Researcher: The target is a GNAT family protein from Paenisporosarcina: MSEDSSRVDLIICLQENDQPIGDIAMLDIDHKNRNSAVRVSIFNREFWGKGYGTEAMSLLLEFGFEILNLHRIGLNVYSYNTRGKKSYEKLGFKQEGIVRDEIFYNGQYYDSILMGVLKDEFNQN
The starting antibody Fv, numbered sequentially along each chain, is: VH: QVQLQQSGAEVKKPGESLKISCEASGYSFRFLAIGWVRQMPGKGLEWMGIIYFASSVIRYSPPFQGQVTITADRSITTAYLEWSSLKASDTAMYYCARDYDPYDADYLGPWGQGTLVTVSS VL: DIQMTQSPDSLAVSLGERATINCESSQTIYDSQLGKNALAWYQQKPGQPPKLLISWASTRVSGVPDRFSGSGSGTSFTLTISSLQAEDVAVYYCQQFYSELLTFGQGTRLEIK

Folding the sequences together gives this model.
Amino acid sequence: MSEDSSRVDLIICLQENDQPIGDIAMLDIDHKNRNSAVRVSIFNREFWGKGYGTEAMSLLLEFGFEILNLHRIGLNVYSYNTRGKKSYEKLGFKQEGIVRDEIFYNGQYYDSILMGVLKDEFNQN
Amino acid sequence: QVQLQQSGAEVKKPGESLKISCEASGYSFRFLAIGWVRQMPGKGLEWMGIIYFASSVIRYSPPFQGQVTITADRSITTAYLEWSSLKASDTAMYYCARDYDPYDADYLGPWGQGTLVTVSS
Amino acid sequence: DIQMTQSPDSLAVSLGERATINCESSQTIYDSQLGKNALAWYQQKPGQPPKLLISWASTRVSGVPDRFSGSGSGTSFTLTISSLQAEDVAVYYCQQFYSELLTFGQGTRLEIK
Repeated sequence: MSEDSSRVDLIICLQENDQPIGDIAMLDIDHKNRNSAVRVSIFNREFWGKGYGTEAMSLLLEFGFEILNLHRIGLNVYSYNTRGKKSYEKLGFKQEGIVRDEIFYNGQYYDSILMGVLKDEFNQN
Repeated sequence: QVQLQQSGAEVKKPGESLKISCEASGYSFRFLAIGWVRQMPGKGLEWMGIIYFASSVIRYSPPFQGQVTITADRSITTAYLEWSSLKASDTAMYYCARDYDPYDADYLGPWGQGTLVTVSS
Repeated sequence: DIQMTQSPDSLAVSLGERATINCESSQTIYDSQLGKNALAWYQQKPGQPPKLLISWASTRVSGVPDRFSGSGSGTSFTLTISSLQAEDVAVYYCQQFYSELLTFGQGTRLEIK
């Protein structure tokens, strides 16, 4: 995993009752090269498709680009998660590559899709 | 309590430029996406495109790609629809509408009051 | 592009009677990750902007009277008004949001018979 000083970990909570529903992390923060990776996970299926992960990602991108002054933020998304990929595209992430058959899930192999976004692409005002 | 306030009706001649506006109140720009819908006189609704304020990602329906420009100013949560050279066939009512759940579900509401654009020689 | 075709183009229904409007998509709009159909219904009264009535094929938006209901799955969908009232005179549109390219049906004009 990444170094302790090179990551930020946050819990996603419902505003109404502070119930923890997932986590989001900024990983491998490289201040010299001004880049990082991010990951989001929503714990229970009942909270999927309600925008919580995407809302958390948007806030984390703003933090990374505006507060940490990063130039680039990247992630991976597995090919079976088409909604996640579409949501990341709406946040400005662009596909950069495919790691074939990286994960075995529900009886078959799926690709890992590599995506990234640059500061200037996110902050077009 | 969200309202979309559009700029007023326009009467223009072919070849003129035009920029109409849609101001959204009651939202953080982080979760705001505004779509534009054309309704030609006596006709149905046509989705033109959308802008996501946080990322500045813009999507156009193919018939409108290159025909109009969608922009936004996130500091005042305002979206714009712009023509560089109007045609008589651009005569229509133009609605803006909030993408209800912009990162998960692209149904539209609330809607602005509409901006009537009339282009005649 | 996903084409949305409504039927009929217009209909007249007596007050208090049931009105039924159909919408068919050129391909499935079922979101298998969520288990729901990506369809919305809108009402546009004369001289007014459209108003959202139904999301996810069957979910009534807050403030919409319960005489409005949506049903269907896959490619075939229905908007039903169980007891027509005078204020329901409008044009009704279906819209798919399965694709990144949103499309509307051509509209169905509802009148009092």
How does it sit?

Modeller: Every structure and outcome here is computed, and nothing is measured. Heavy CDR-H3 lies across the target's G49–G51 loop and the helix carrying R83 and K90, with heavy D104 and D106 forming salt bridges to those two, respectively. Heavy Y52 and S55 also meet K90, while heavy R30 and F31 reach the target's E62 and E55 on another helix. Light D31, Q33 and L34 gather around R83.

Researcher: Is heavy R30->Y + D104->K favourable for binding?

Modeller: No, it is predicted to be very unfavourable, with no reliable pose. Heavy R30 loses the charge that pairs with target E62, and heavy 104 turns positive where it pairs with target R83. Either could be responsible, and we keep the starting design.

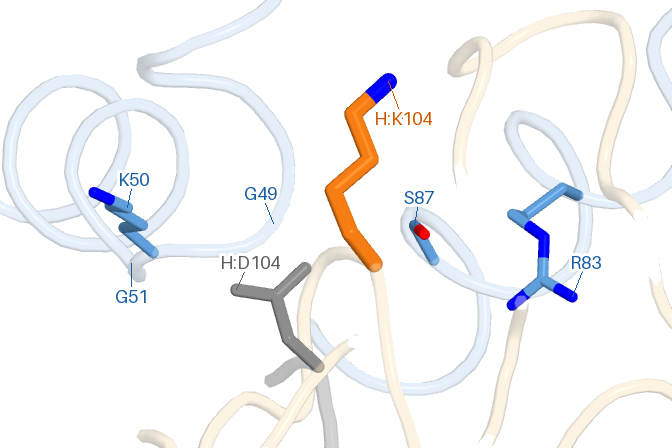
Heavy D104->K near target G49, G51 and R83, with the old side chain gray, the new one orange and target residues blue. The close-ups each come from a single predicted structure, whose polar contacts are dashed; some don't hold up in repeat predictions, and the text doesn't count them.

Researcher: Is the heavy S55->D + V57->A mutant a weaker or stronger partner?

Modeller: Far weaker, the prediction suggests, and its placement is uncertain. Heavy S55 hydrogen-bonds to the target's K90 backbone and rests against L91, a snug spot that may not tolerate a carboxylate. Heavy V57 only grazes the target, but its share can't be separated out.

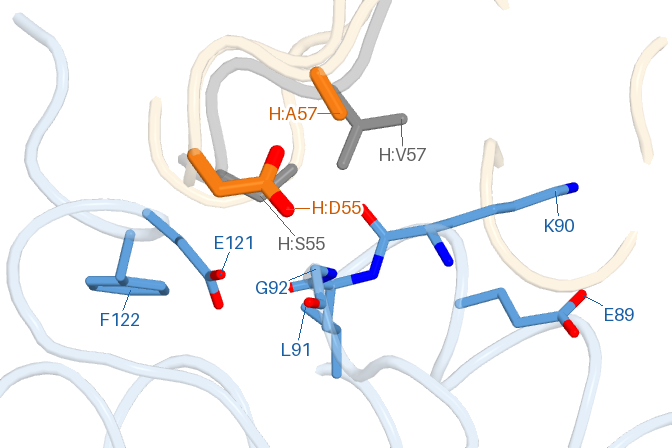
Heavy S55->D + V57->A, laid onto the earlier pose, near target K90, L91 and G92.

Researcher: Is binding lower or higher after heavy F29->G + light L34->E?

Modeller: Much lower in the model, which finds no convincing arrangement. Light L34 lies against target G49 and R83, where glutamate may be a poor substitute for a hydrophobic surface. Heavy F29 has no steady target contact, but its ring may support CDR-H1.

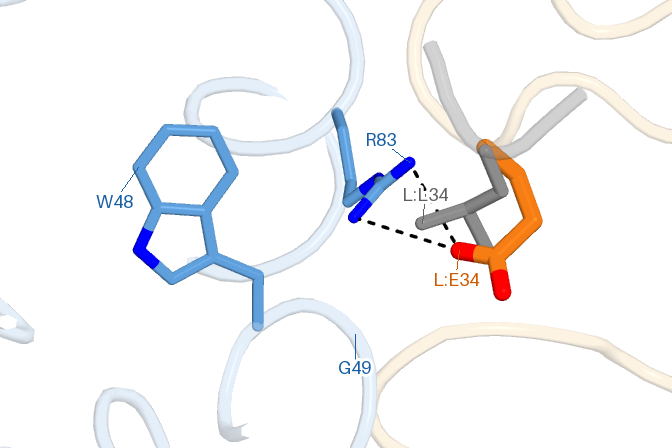
Light L34->E near target W48, G49 and R83.

Researcher: Does heavy A54->G + I58->T + P102->Y help?

Modeller: No, it is predicted to hurt, and no dependable pose emerges. Of the three, only heavy P102 has a firm contact, a backbone hydrogen bond to target K90. Altered loop shapes are a plausible cause, though the contacts don't settle it.

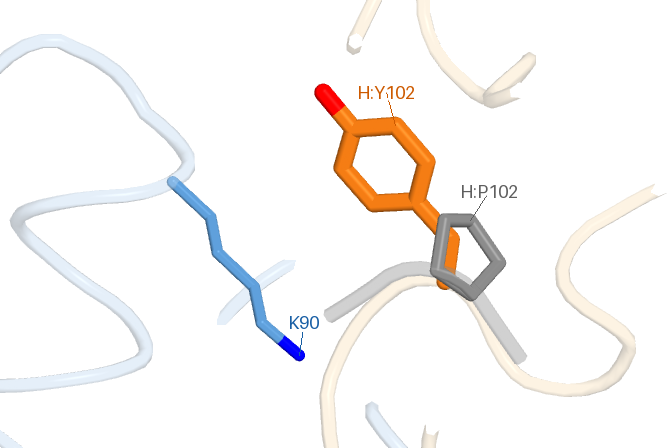
Heavy P102->Y near target K90.

Researcher: Is heavy S55->G weaker or stronger?

Modeller: Apparently neither, as modelled, so we keep serine. The bond to the target's K90 backbone goes, as does heavy R30's packing on E62, but heavy V57 settles against K90 and heavy R74 bonds to the F122 backbone. The hydroxyl seems dispensable when neighbours compensate.

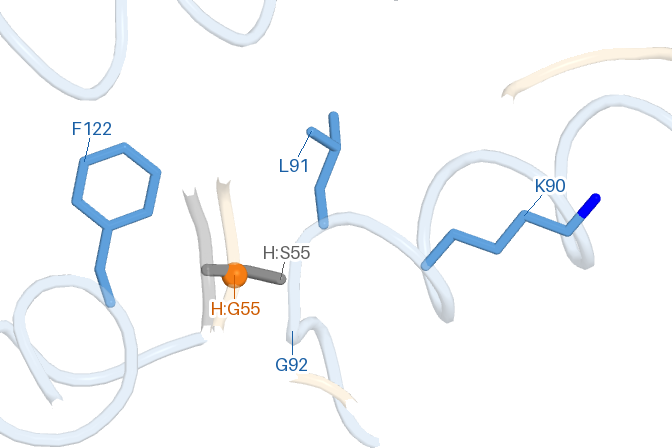
Heavy S55->G near target K90, L91 and F122.

Researcher: Where does binding go after heavy F31->R + light Y98->Q?

Modeller: Higher, by prediction, and this becomes the current lead. Heavy R31 still lies against target E55 and adds a salt bridge that phenylalanine cannot make. Light Q98 gains a backbone hydrogen bond to target K86, which the tyrosine only brushes. Charge matching is a plausible reason, though neither mutation is isolated.

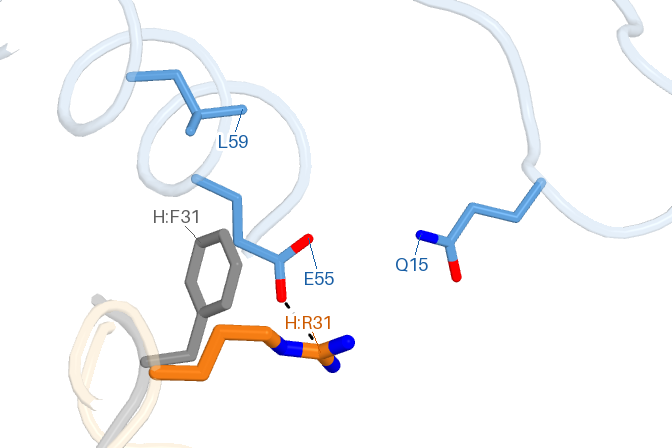
Heavy F31->R near target Q15, E55 and L59.

Researcher: Is heavy Y103->W + D104->E + D106->E a favourable change?

Modeller: Yes, in the prediction, and all three enter the current lead. The larger ring of heavy W103 extends its coverage from target T54 and L91 to G51, E55 and K90. Heavy E106 keeps the K90 salt bridge and adds packing there. Heavy E104 gives up the R83 salt bridge but retains its backbone-mediated bonds. Broader packing may outweigh that loss.

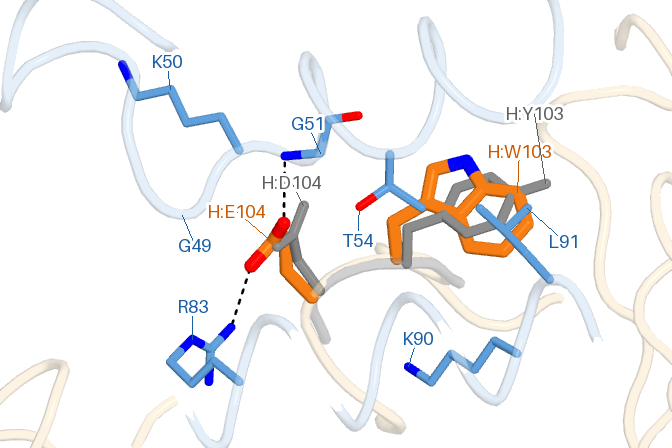
Heavy D104->E + Y103->W near target G51, T54, R83 and K90.

Researcher: What sort of partner is heavy S56->T + W103->T + E104->A?

Modeller: A weaker one, the model suggests. Heavy T103 still reaches target G51 and T54, but not K90 or L91. Heavy A104 loses the bonds to G51 and R83, and heavy T56 slackens the contact with Q124 and N125. The smaller CDR-H3 side chains probably leave too much surface uncovered.

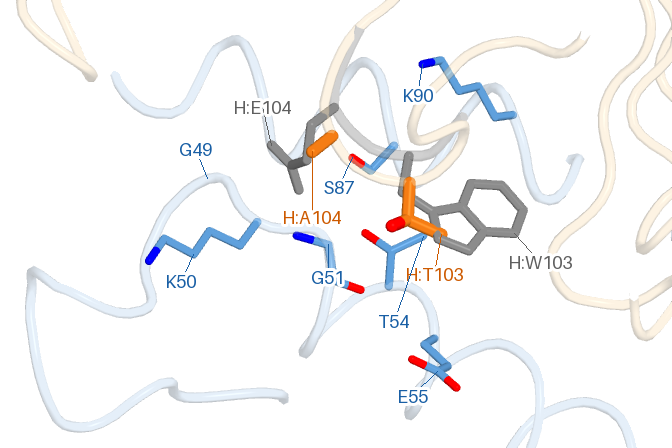
Heavy W103->T + E104->A near target G51, T54 and K90.

Researcher: Is binding lower or higher with heavy R59->Y + light D31->W + light Q98->Y?

Modeller: Computed binding is lower. Light W31 lies on target R83 but cannot keep the aspartate's salt bridge, which may be the cost, along with some lost heavy-chain packing. Heavy 59 stays peripheral. Light Y98 retains the backbone bond to target K86, so that bond doesn't require glutamine.

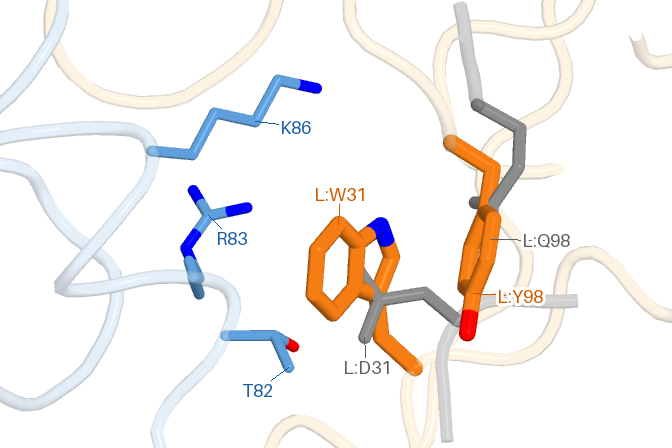
Light D31->W + Q98->Y near target T82, R83 and K86.

Researcher: Is heavy Y52->I favourable?

Modeller: No, strongly unfavourable in the model, and the pose becomes unreliable. Heavy Y52 lies against target K90, and this mutation alone accounts for the drop. A flat ring probably supports lysine's long hydrocarbon stem in a way that branched isoleucine cannot.

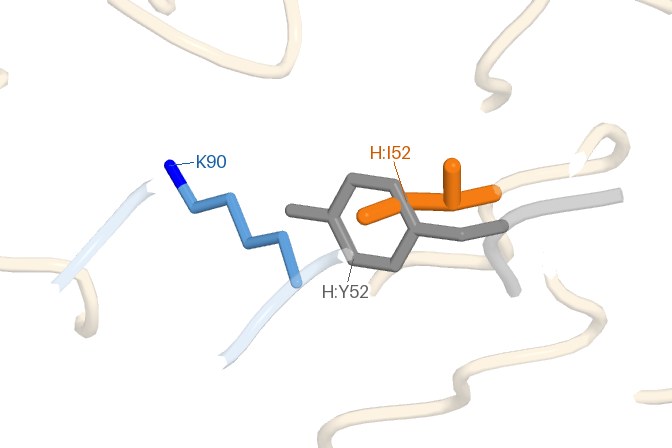
Heavy Y52->I near target K90.

Researcher: Is the light L34->I mutant weaker or stronger?

Modeller: Neither, by prediction, so leucine stays. Isoleucine keeps the packing on target R83 and also touches G49. Either hydrophobic shape seems to serve.

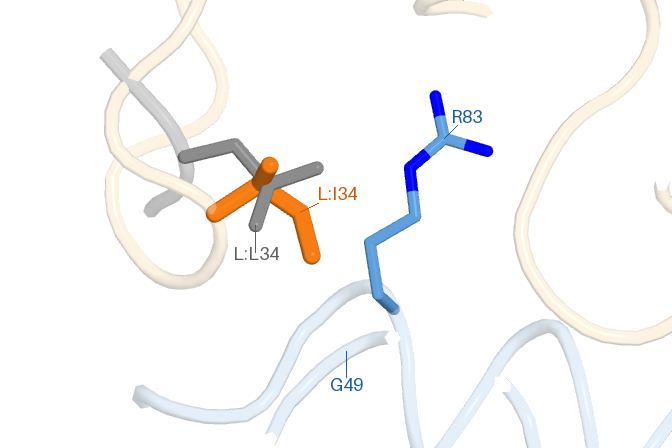
Light L34->I near target G49 and R83.

Researcher: And binding after light E100->L?

Modeller: It is predicted to be higher, making this the current lead. Light E100 sits near target E89, negative beside negative, whereas leucine packs against both K86 and E89. Relieving that repulsion and adding packing likely explains the gain, even though heavy R30, R31 and W103 each lose a contact.

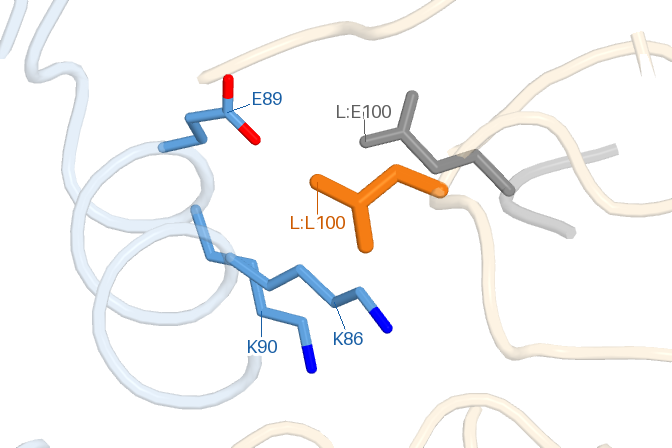
Light E100->L near target K86, E89 and K90.

Researcher: Does heavy A54->S + W103->H favour binding?

Modeller: No, the prediction is unfavourable. Heavy 54 remains at the fringe. Heavy H103 gains a backbone bond to target T54 but lets go of K90 and L91, and a new salt bridge from heavy D99 to K90 doesn't make up the difference. Histidine is probably too small to span both helices.

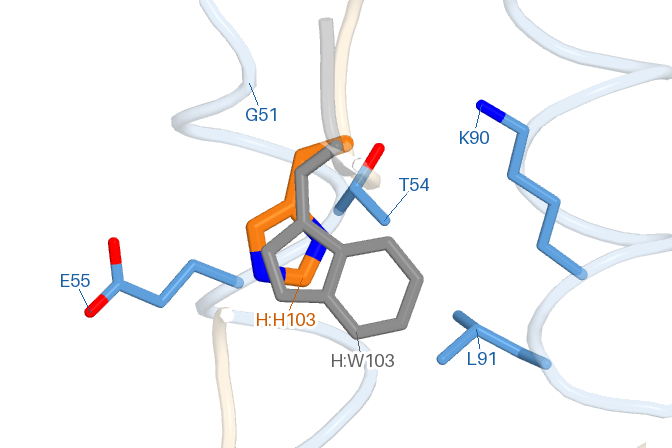
Heavy W103->H near target T54, E55, K90 and L91.

Researcher: Does heavy E106->D + light F97->I make a weaker or stronger partner?

Modeller: Weaker, as computed, despite some new contacts nearby. In the current lead, heavy E106 pairs with both R83 and K90 of the target and packs on K90. Aspartate keeps only the K90 salt bridge, suggesting that reach matters. Light I97 also loses the phenylalanine's glancing contact with target R83 and K86.

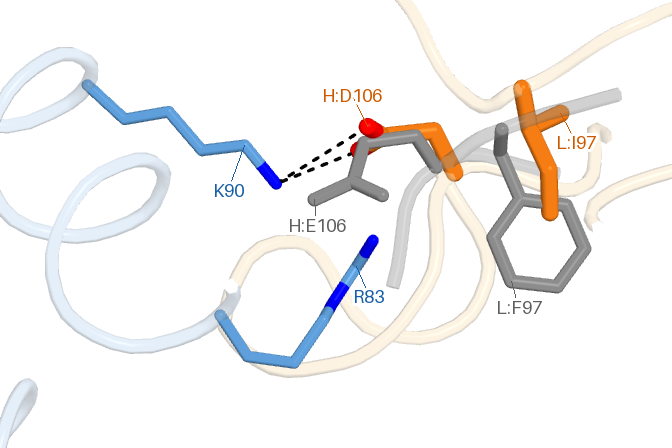
Heavy E106->D + light F97->I near target R83 and K90.

Researcher: Is binding lower or higher after heavy S56->G + V57->T + P102->L?

Modeller: Higher in the model, and the current lead takes all three. Heavy T57 adds a hydroxyl and bonds to the target's K90 and G92 backbone, where valine only packs on K90. Heavy G56 trades packing on target Q124 for a backbone bond to N123, which heavy A54 also reaches. Heavy L102 keeps the backbone bond to K90. The new CDR-H2 bonds may be behind the gain.

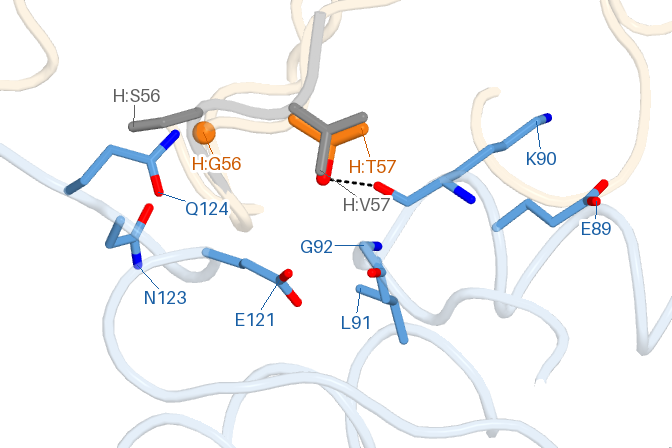
Heavy V57->T + S56->G near target K90, G92, N123 and Q124.

Researcher: Is heavy Y100->K + light Y30->L favourable?

Modeller: Yes, it is predicted to be, and both join the current lead. Neither position holds a steady contact with the target before or after, so the contacts offer no explanation.

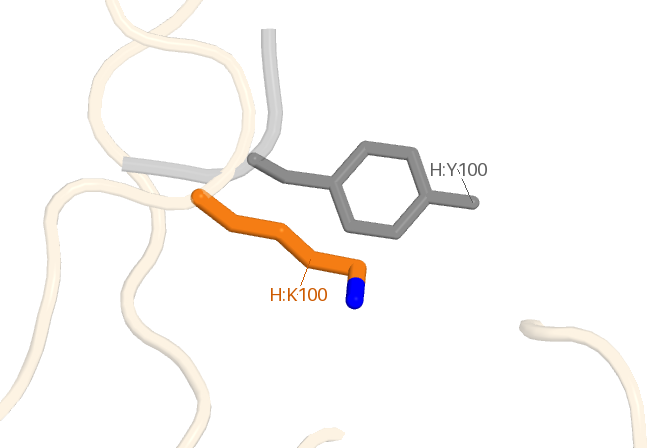
Heavy Y100->K, with no target residue close enough to be drawn.

Researcher: Which design comes out best overall?

Modeller: That last mutant, which has a confidently modelled interface and is predicted to bind far better than the start: VH: QVQLQQSGAEVKKPGESLKISCEASGYSFRRLAIGWVRQMPGKGLEWMGIIYFASGTIRYSPPFQGQVTITADRSITTAYLEWSSLKASDTAMYYCARDKDLWEAEYLGPWGQGTLVTVSS VL: DIQMTQSPDSLAVSLGERATINCESSQTILDSQLGKNALAWYQQKPGQPPKLLISWASTRVSGVPDRFSGSGSGTSFTLTISSLQAEDVAVYYCQQFQSLLLTFGQGTRLEIK

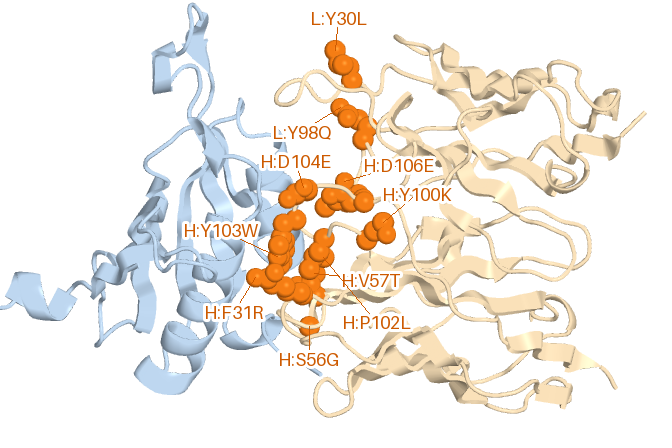
The final complex, with the target pale blue, the binder pale orange and side chains that differ from the start as orange spheres.

Researcher: What does this target want from a binder?

Modeller: The predictions favour surrounding target K90 with an aromatic ring at heavy 52, acids at heavy 99 and 106, and backbone bonds from CDR-H3. Glutamate at heavy 106 also reaches R83. They favour a large ring at heavy 103 spanning both helices, an acid at heavy 104, and arginines at heavy 30 and 31 facing target E62 and E55. Small residues at heavy 55 and 56, with threonine at 57, suit the target's surface around G92 and N123.

On the light chain, they favour aspartate at 31 near target R83 and K86, the hydrogen-bonding Q33, and hydrophobic side chains at 34 and 100.

The clearest things to avoid are losing the heavy 52 ring and placing an acid at light 100, beside target E89. Shrinking heavy 103, making heavy 104 positive, and putting acids at heavy 55 or light 34 also fare poorly in the predictions, though each appears only alongside other mutations.